# Reading a minibinder's interface, substitution by substitution

The binder covers a surface of helices, strands and loops on the phage ABA sandwich domain-containing protein from Desulfovibrio piger. Exposed aliphatic and aromatic side chains lie there among polar groups available for hydrogen bonding.

Target sequence: MATQDAFKNEMSEENLVDAGLAAIFGWTDIEQTDFGAVVGKSPETCCTENIPRPSKNIASFHTLLKRAVKERKLNIRLAWDDGFFVQADDGVYVATDTEQSLLKAGASAIHAVLSMYDDVPAAQNTEHTENGEEL

Starting binder, 91 residues: SLNNARLELLYVGGTAIVILPENVDEKKLKKIAKAFEDSFDKDSNYKLEIVRSNEEIKEKLKELGEGDSFKPPKDKETGEPFTFALISIKN

All structures and binding effects here come from computation, not measurement. Every substitution is in the binder, and each candidate is built on and compared with the running best, which changes only where stated.

## Candidate 1

What is the effect of F84→Y on affinity for the target?

Result: Predicted affinity increases, and this becomes the running best. Neither ring at binder position 84, in the fourth strand, keeps a steady contact with the target. Elsewhere, binder Y46 and the G14 backbone gain hydrogen bonds to target H62, so the benefit may be indirect.

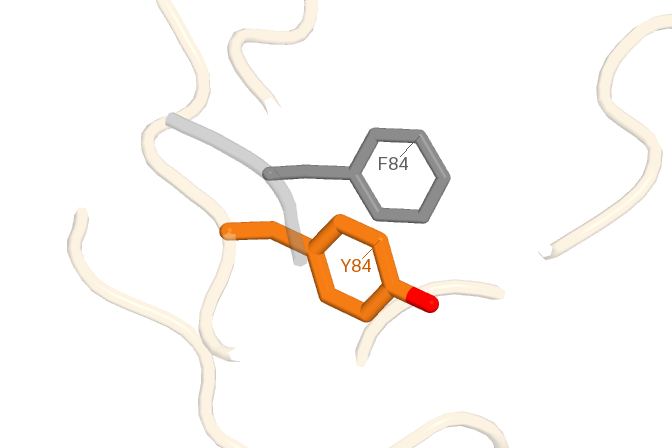
Binder F84→Y, old side chain gray and new orange, with no target residue (blue in these close-ups) near enough to draw. In every panel, a dashed line is a polar contact in that particular model; the text follows the consensus of the predictions, so the two can differ.

## Candidate 2

What's the verdict on D41→G?

Result: Unfavourable, with predicted binding weaker than before. The loop aspartate hydrogen-bonds to target N57 and the backbone of target I58. Glycine has no side chain to do this, and the binder shifts, suggesting that the aspartate anchors it.

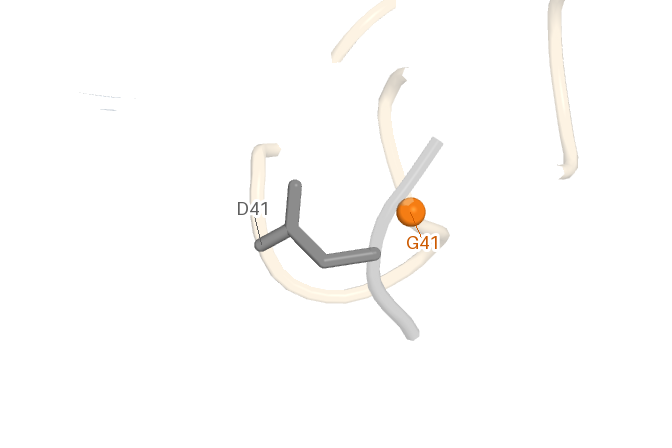
D41→G, with the old binder laid onto the new pose and no target residue near enough to draw.

## Candidate 3

Are K31→H and A35→E worth making together?

Result: Probably not; binding is predicted to fall sharply. In the binder's first helix, K31 and A35 both rest against target W80, and A35 also meets target F84. The variant cannot be placed with confidence. A carboxylate may suit this aromatic patch poorly, but neither substitution is tested alone.

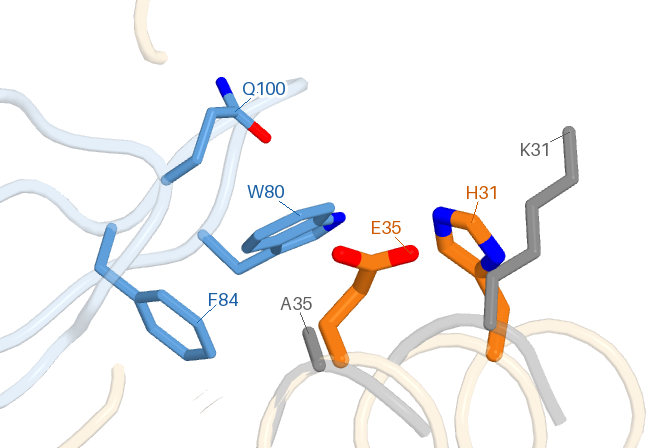
K31→H and A35→E, with target W80, F84 and Q100.

## Candidate 4

What do L2→K and L7→I do to affinity?

Result: They are predicted to reduce it. The binder's loop residue L2 lies against target F85, a contact lysine gives up. In the first strand, isoleucine keeps L7's contacts with target I76 and L78 and adds L65. The lost hydrophobic contact could explain the decline, though the substitutions' effects cannot be separated.

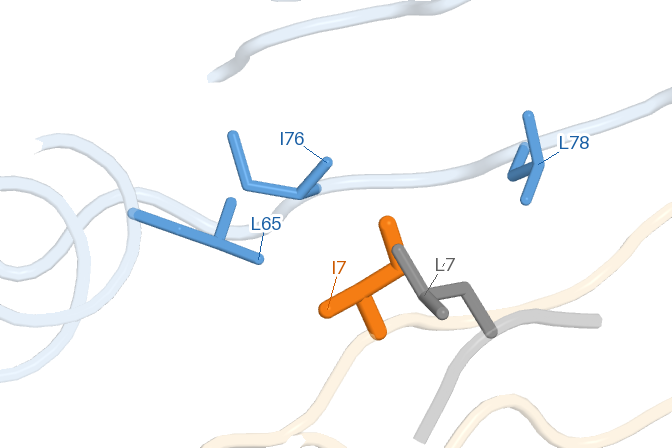
L7→I, with target L65, I76 and L78.

## Candidate 5

With T15→S, would the binder hold the target more firmly?

Result: Yes, far more firmly in the model, making this the running best. The loop threonine has no lasting target contact, and serine only grazes target H62. However, the binder repositions, and its A5 and L7 form backbone hydrogen bonds with target W80 and L78, respectively. This strand pairing plausibly outweighs the contacts lost, including binder L2 with target F85.

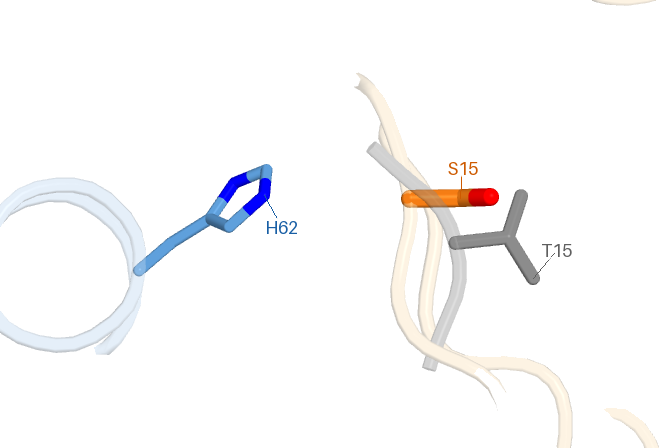
T15→S, with target H62.

## Candidate 6

Would one expect L7→V with L9→P to bind less well than the running best?

Result: Yes, binding is expected to be much weaker. Binder L7 pairs with the backbone of target L78 and touches L78 and A79; valine merely brushes I76. Proline keeps L9's contact with target L65 but loses I76. The binder moves, and its A5 loses the bond to target W80. Proline lacks a backbone NH and may distort the strand, although valine could also contribute.

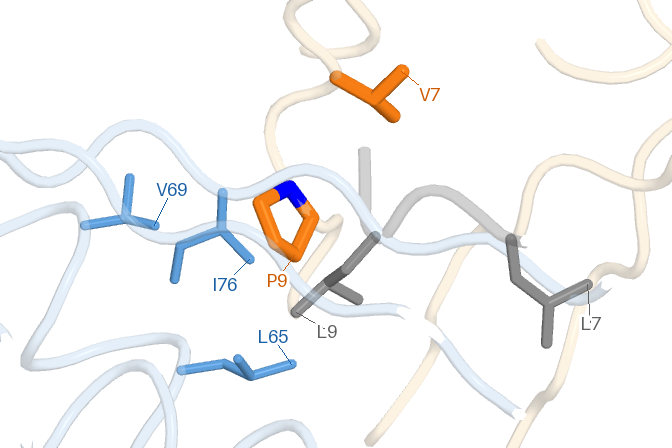
L7→V and L9→P, with the old binder laid onto the new pose, and target L65, V69 and I76.

## Candidate 7

How do L7→W and V18→I affect affinity?

Result: Predicted affinity decreases greatly. Tryptophan retains L7's contacts and adds target W80, while second-strand position 18 touches target L78 either way. Yet binder A5 loses its backbone bond to W80. Extra bulk from either substitution may disturb the strand pairing.

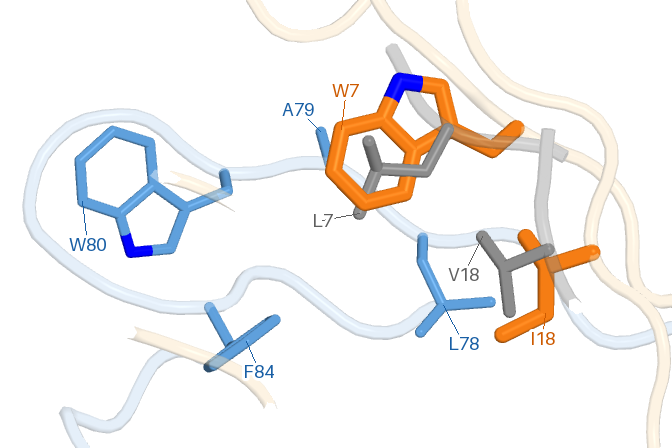
L7→W and V18→I, with target L78, A79, W80 and F84.

## Candidate 8

How does D41→F fare?

Result: Very unfavourably, with predicted binding much weaker. No reliable binding arrangement emerges. Phenylalanine, like glycine, cannot reproduce the aspartate's hydrogen bonds to target N57 and I58, and its bulk may add to the problem.

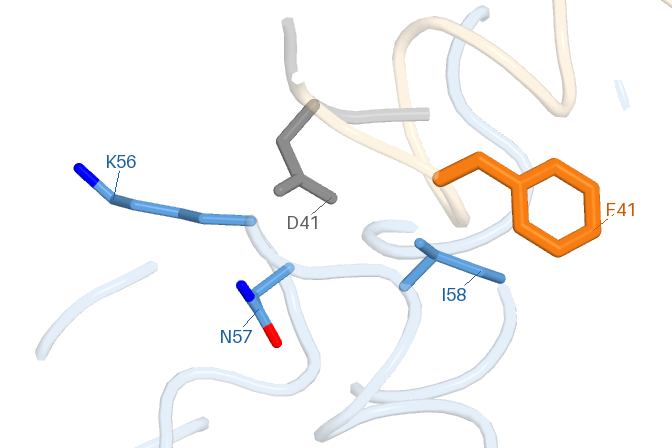
D41→F, with the variant laid onto the earlier design's pose, and target K56, N57 and I58.

## Candidate 9

Is A5→M worthwhile?

Result: Probably not; a fall in binding is predicted. Methionine lies against target L78, A79 and W80, but this first-strand position switches its backbone partner from W80 to L78. The binder shifts, and its L7 loses the bond to L78. The added side-chain contact apparently fails to compensate for the altered pairing.

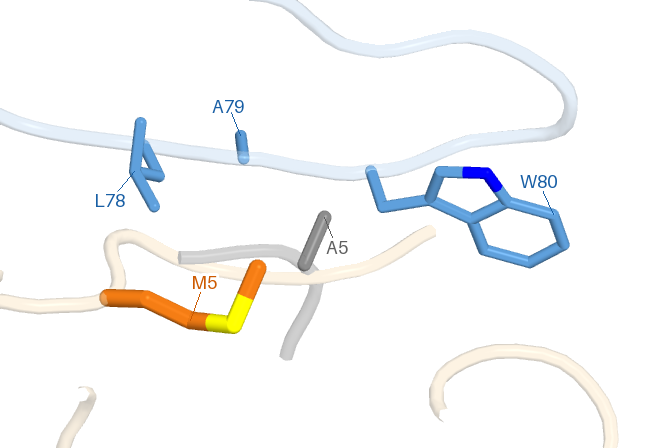
A5→M, with the old binder laid onto the new pose, and target L78, A79 and W80.

## Candidate 10

What happens to affinity with R6→Q and P21→L?

Result: It rises in the prediction, and both substitutions join the running best. Binder R6, in the first strand, sits near the like-charged target R77; neutral glutamine makes no persistent contact. Second-strand position 21 has none before or after. Binder L7 gains target W80 and F84. Relief of charge repulsion is a plausible cause, but P21→L may contribute.

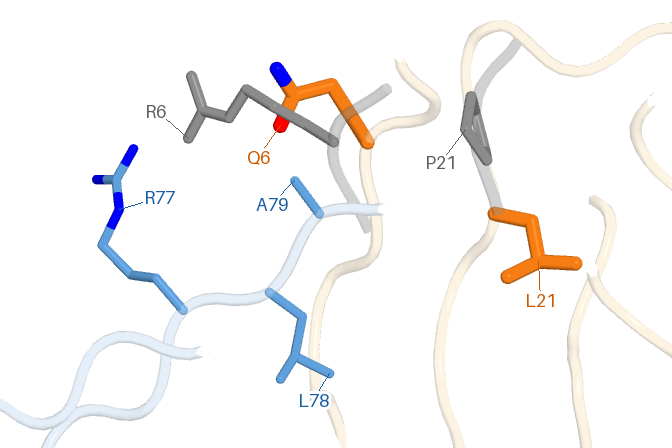
R6→Q and P21→L, with target R77, L78 and A79.

## Candidate 11

Would F40→L give the binder a firmer hold?

Result: No, the modelled hold is about as firm as before. Leucine lies against target I58 just as the loop phenylalanine does, suggesting that this contact needs no aromatic ring.

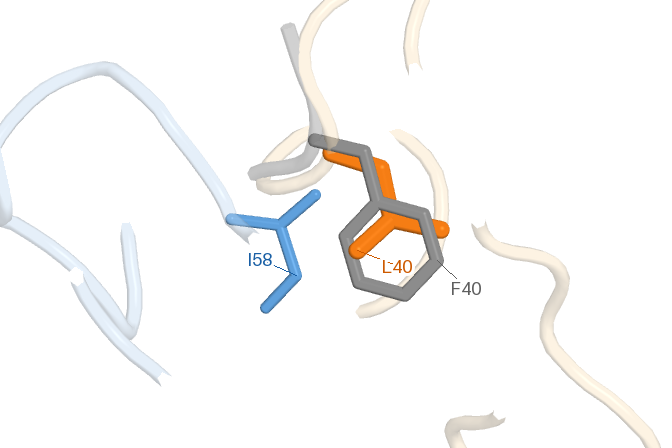
F40→L, with target I58.

## Candidate 12

Is N4→H with F40→M predicted to bind less well than the running best?

Result: No, comparable binding is predicted. The binder's loop residue N4 contacts target D81, whereas histidine only skims A79, W80 and D81. Methionine preserves position 40's contact with target I58, again consistent with tolerance for different hydrophobic side chains.

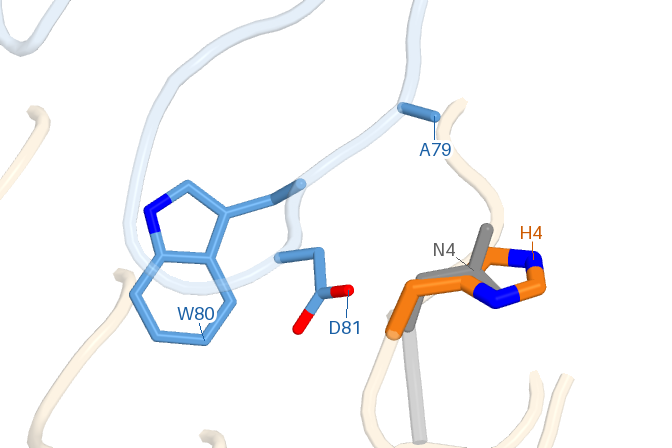
N4→H, with target A79, W80 and D81.

## Candidate 13

What is the effect of A5→I with V12→Y?

Result: Predicted affinity decreases. Isoleucine keeps A5's backbone bond to target W80 and also leans on that residue. Further along the strand, tyrosine keeps V12's contacts with target L65 and K66, adds V69, and moves its backbone bond from K70 to H62. Binder G13 loses its own bond to H62. The larger side chains may displace useful contacts, but which is responsible is unresolved.

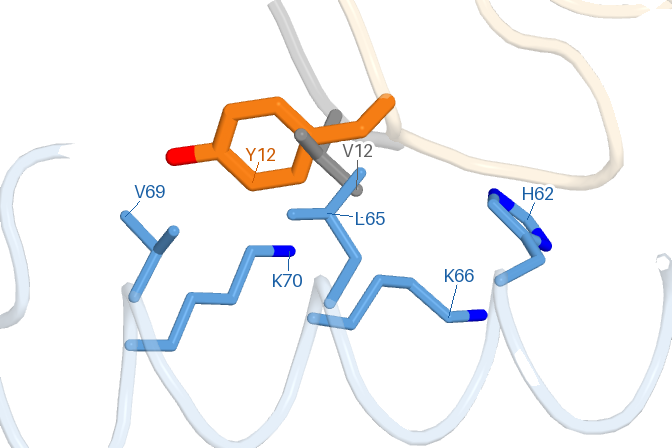
V12→Y, with target H62, L65, K66, V69 and K70.

## Candidate 14

What's the verdict on G13→E with F36→D?

Result: Strongly unfavourable for predicted binding. In the binder's loop, glutamate trades G13's backbone bond to target H62 for a salt bridge with K70. In its helix, aspartate keeps F36's contact with target F84 but loses L102. Placing a charge against a hydrophobic patch is probably costly, though losing the flexible glycine may also matter.

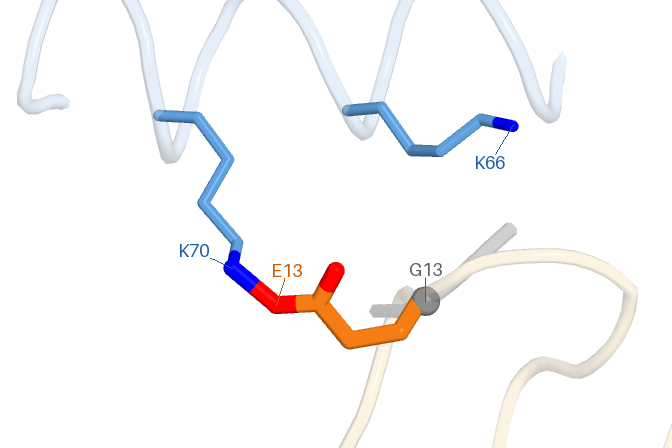
G13→E, with target K66 and K70.

## Candidate 15

Are K31→P and Y46→L worth making?

Result: Probably not; a large loss of binding is predicted. Third-strand Y46 touches target I58, A59 and H62 and hydrogen-bonds to H62; leucine retains only I58. Proline still meets target W80, as K31 does, but binder K28 no longer reaches it. A distorted helix, the missing tyrosine contacts, or both could be responsible.

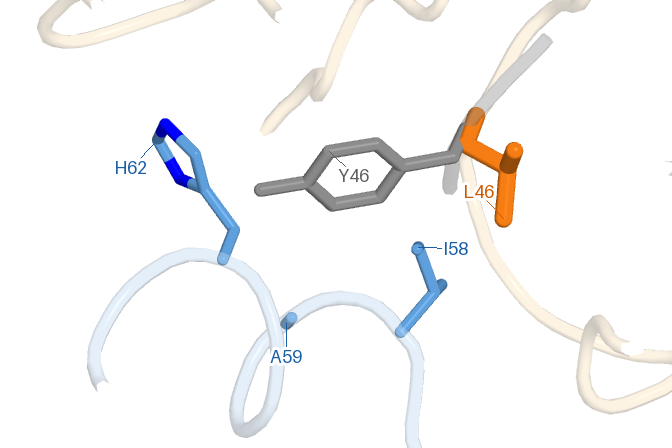
Y46→L, with target I58, A59 and H62.

## Candidate 16

What does S39→Y do to affinity?

Result: It lowers the computed affinity. This helix serine nestles against target S101 and L102 and hydrogen-bonds to the L102 backbone. Tyrosine contacts Q100 and S101 instead and loses the bond, presumably because its hydroxyl sits too far out.

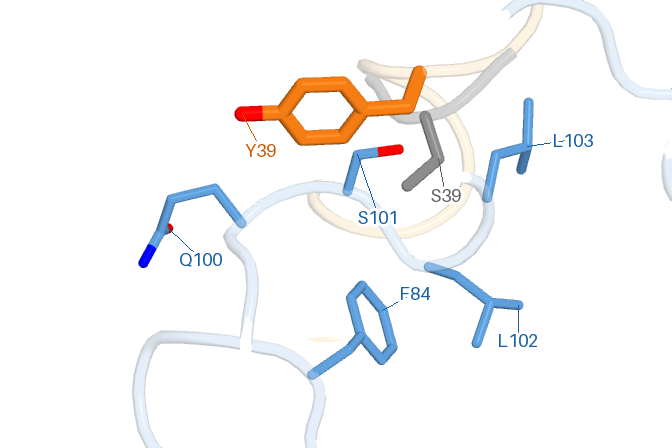
S39→Y, with target F84, Q100, S101, L102 and L103.

## Candidate 17

With F36→I, would the binder hold on more firmly?

Result: No, about as firmly as before in the model. Isoleucine keeps the contact with target F84 and loses L102, as aspartate does in candidate 14. That lost contact therefore seems insufficient to explain the earlier decline, leaving the charge or the accompanying G13→E as likelier causes.

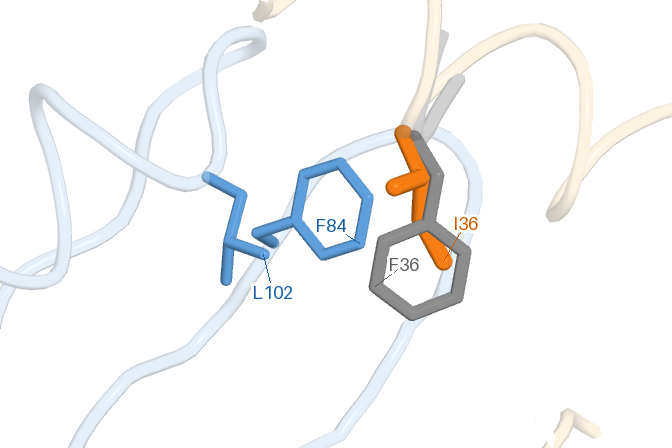
F36→I, with target F84 and L102.

## Candidate 18

Would one expect I87→M to bind less well than the running best?

Result: No, similar binding is expected. The fourth-strand isoleucine only grazes target I58, while methionine settles against target L102. The new hydrophobic contact brings no discernible predicted gain.

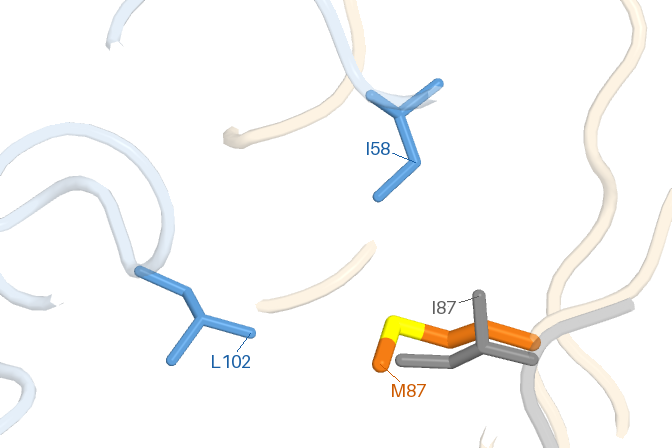
I87→M, with target I58 and L102.

## What this target wants from a binder

The best design overall is candidate 10, carrying R6→Q, T15→S, P21→L and F84→Y. Its interface is modelled with confidence, and its predicted binding is far better than the starting binder's.

Final sequence: SLNNAQLELLYVGGSAIVILLENVDEKKLKKIAKAFEDSFDKDSNYKLEIVRSNEEIKEKLKELGEGDSFKPPKDKETGEPFTYALISIKN

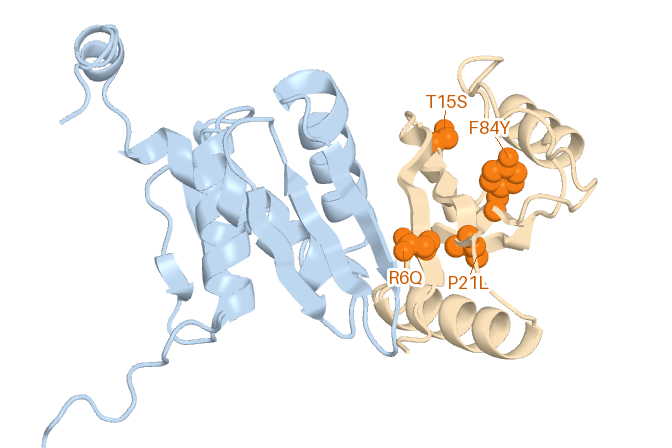
The final complex, target pale blue and binder pale orange, with side chains that differ from the start as orange spheres.

The predictions favor a first strand whose backbone pairs with the target's strand around L78 and W80. The binder's small A5 and its leucines at 7 and 9 suit this arrangement, while V12 and G13 meet the target helix bearing H62, L65 and K66. Neutral binder Q6 near target R77 is favored, at least alongside L21. Binder S15 and Y84 appear to help indirectly.

Binder K28, K31, I32, A35 and F36 cover target W80 and F84, a patch that appears to prefer nonpolar contact. Position 36 accepts isoleucine, and position 40 accepts leucine or methionine against target I58. The polar contacts look more demanding: a small hydroxyl side chain at binder 39 for the target L102 backbone, aspartate at 41 for target N57 and I58, and probably tyrosine at 46 for target H62.

The predictions argue against replacing these hydrogen-bonding residues or enlarging position 5. More tentatively, since the evidence comes from paired substitutions, they disfavor added bulk at 7 or 12, acidic residues at 35 or 36, and proline within the contacting strand or helix.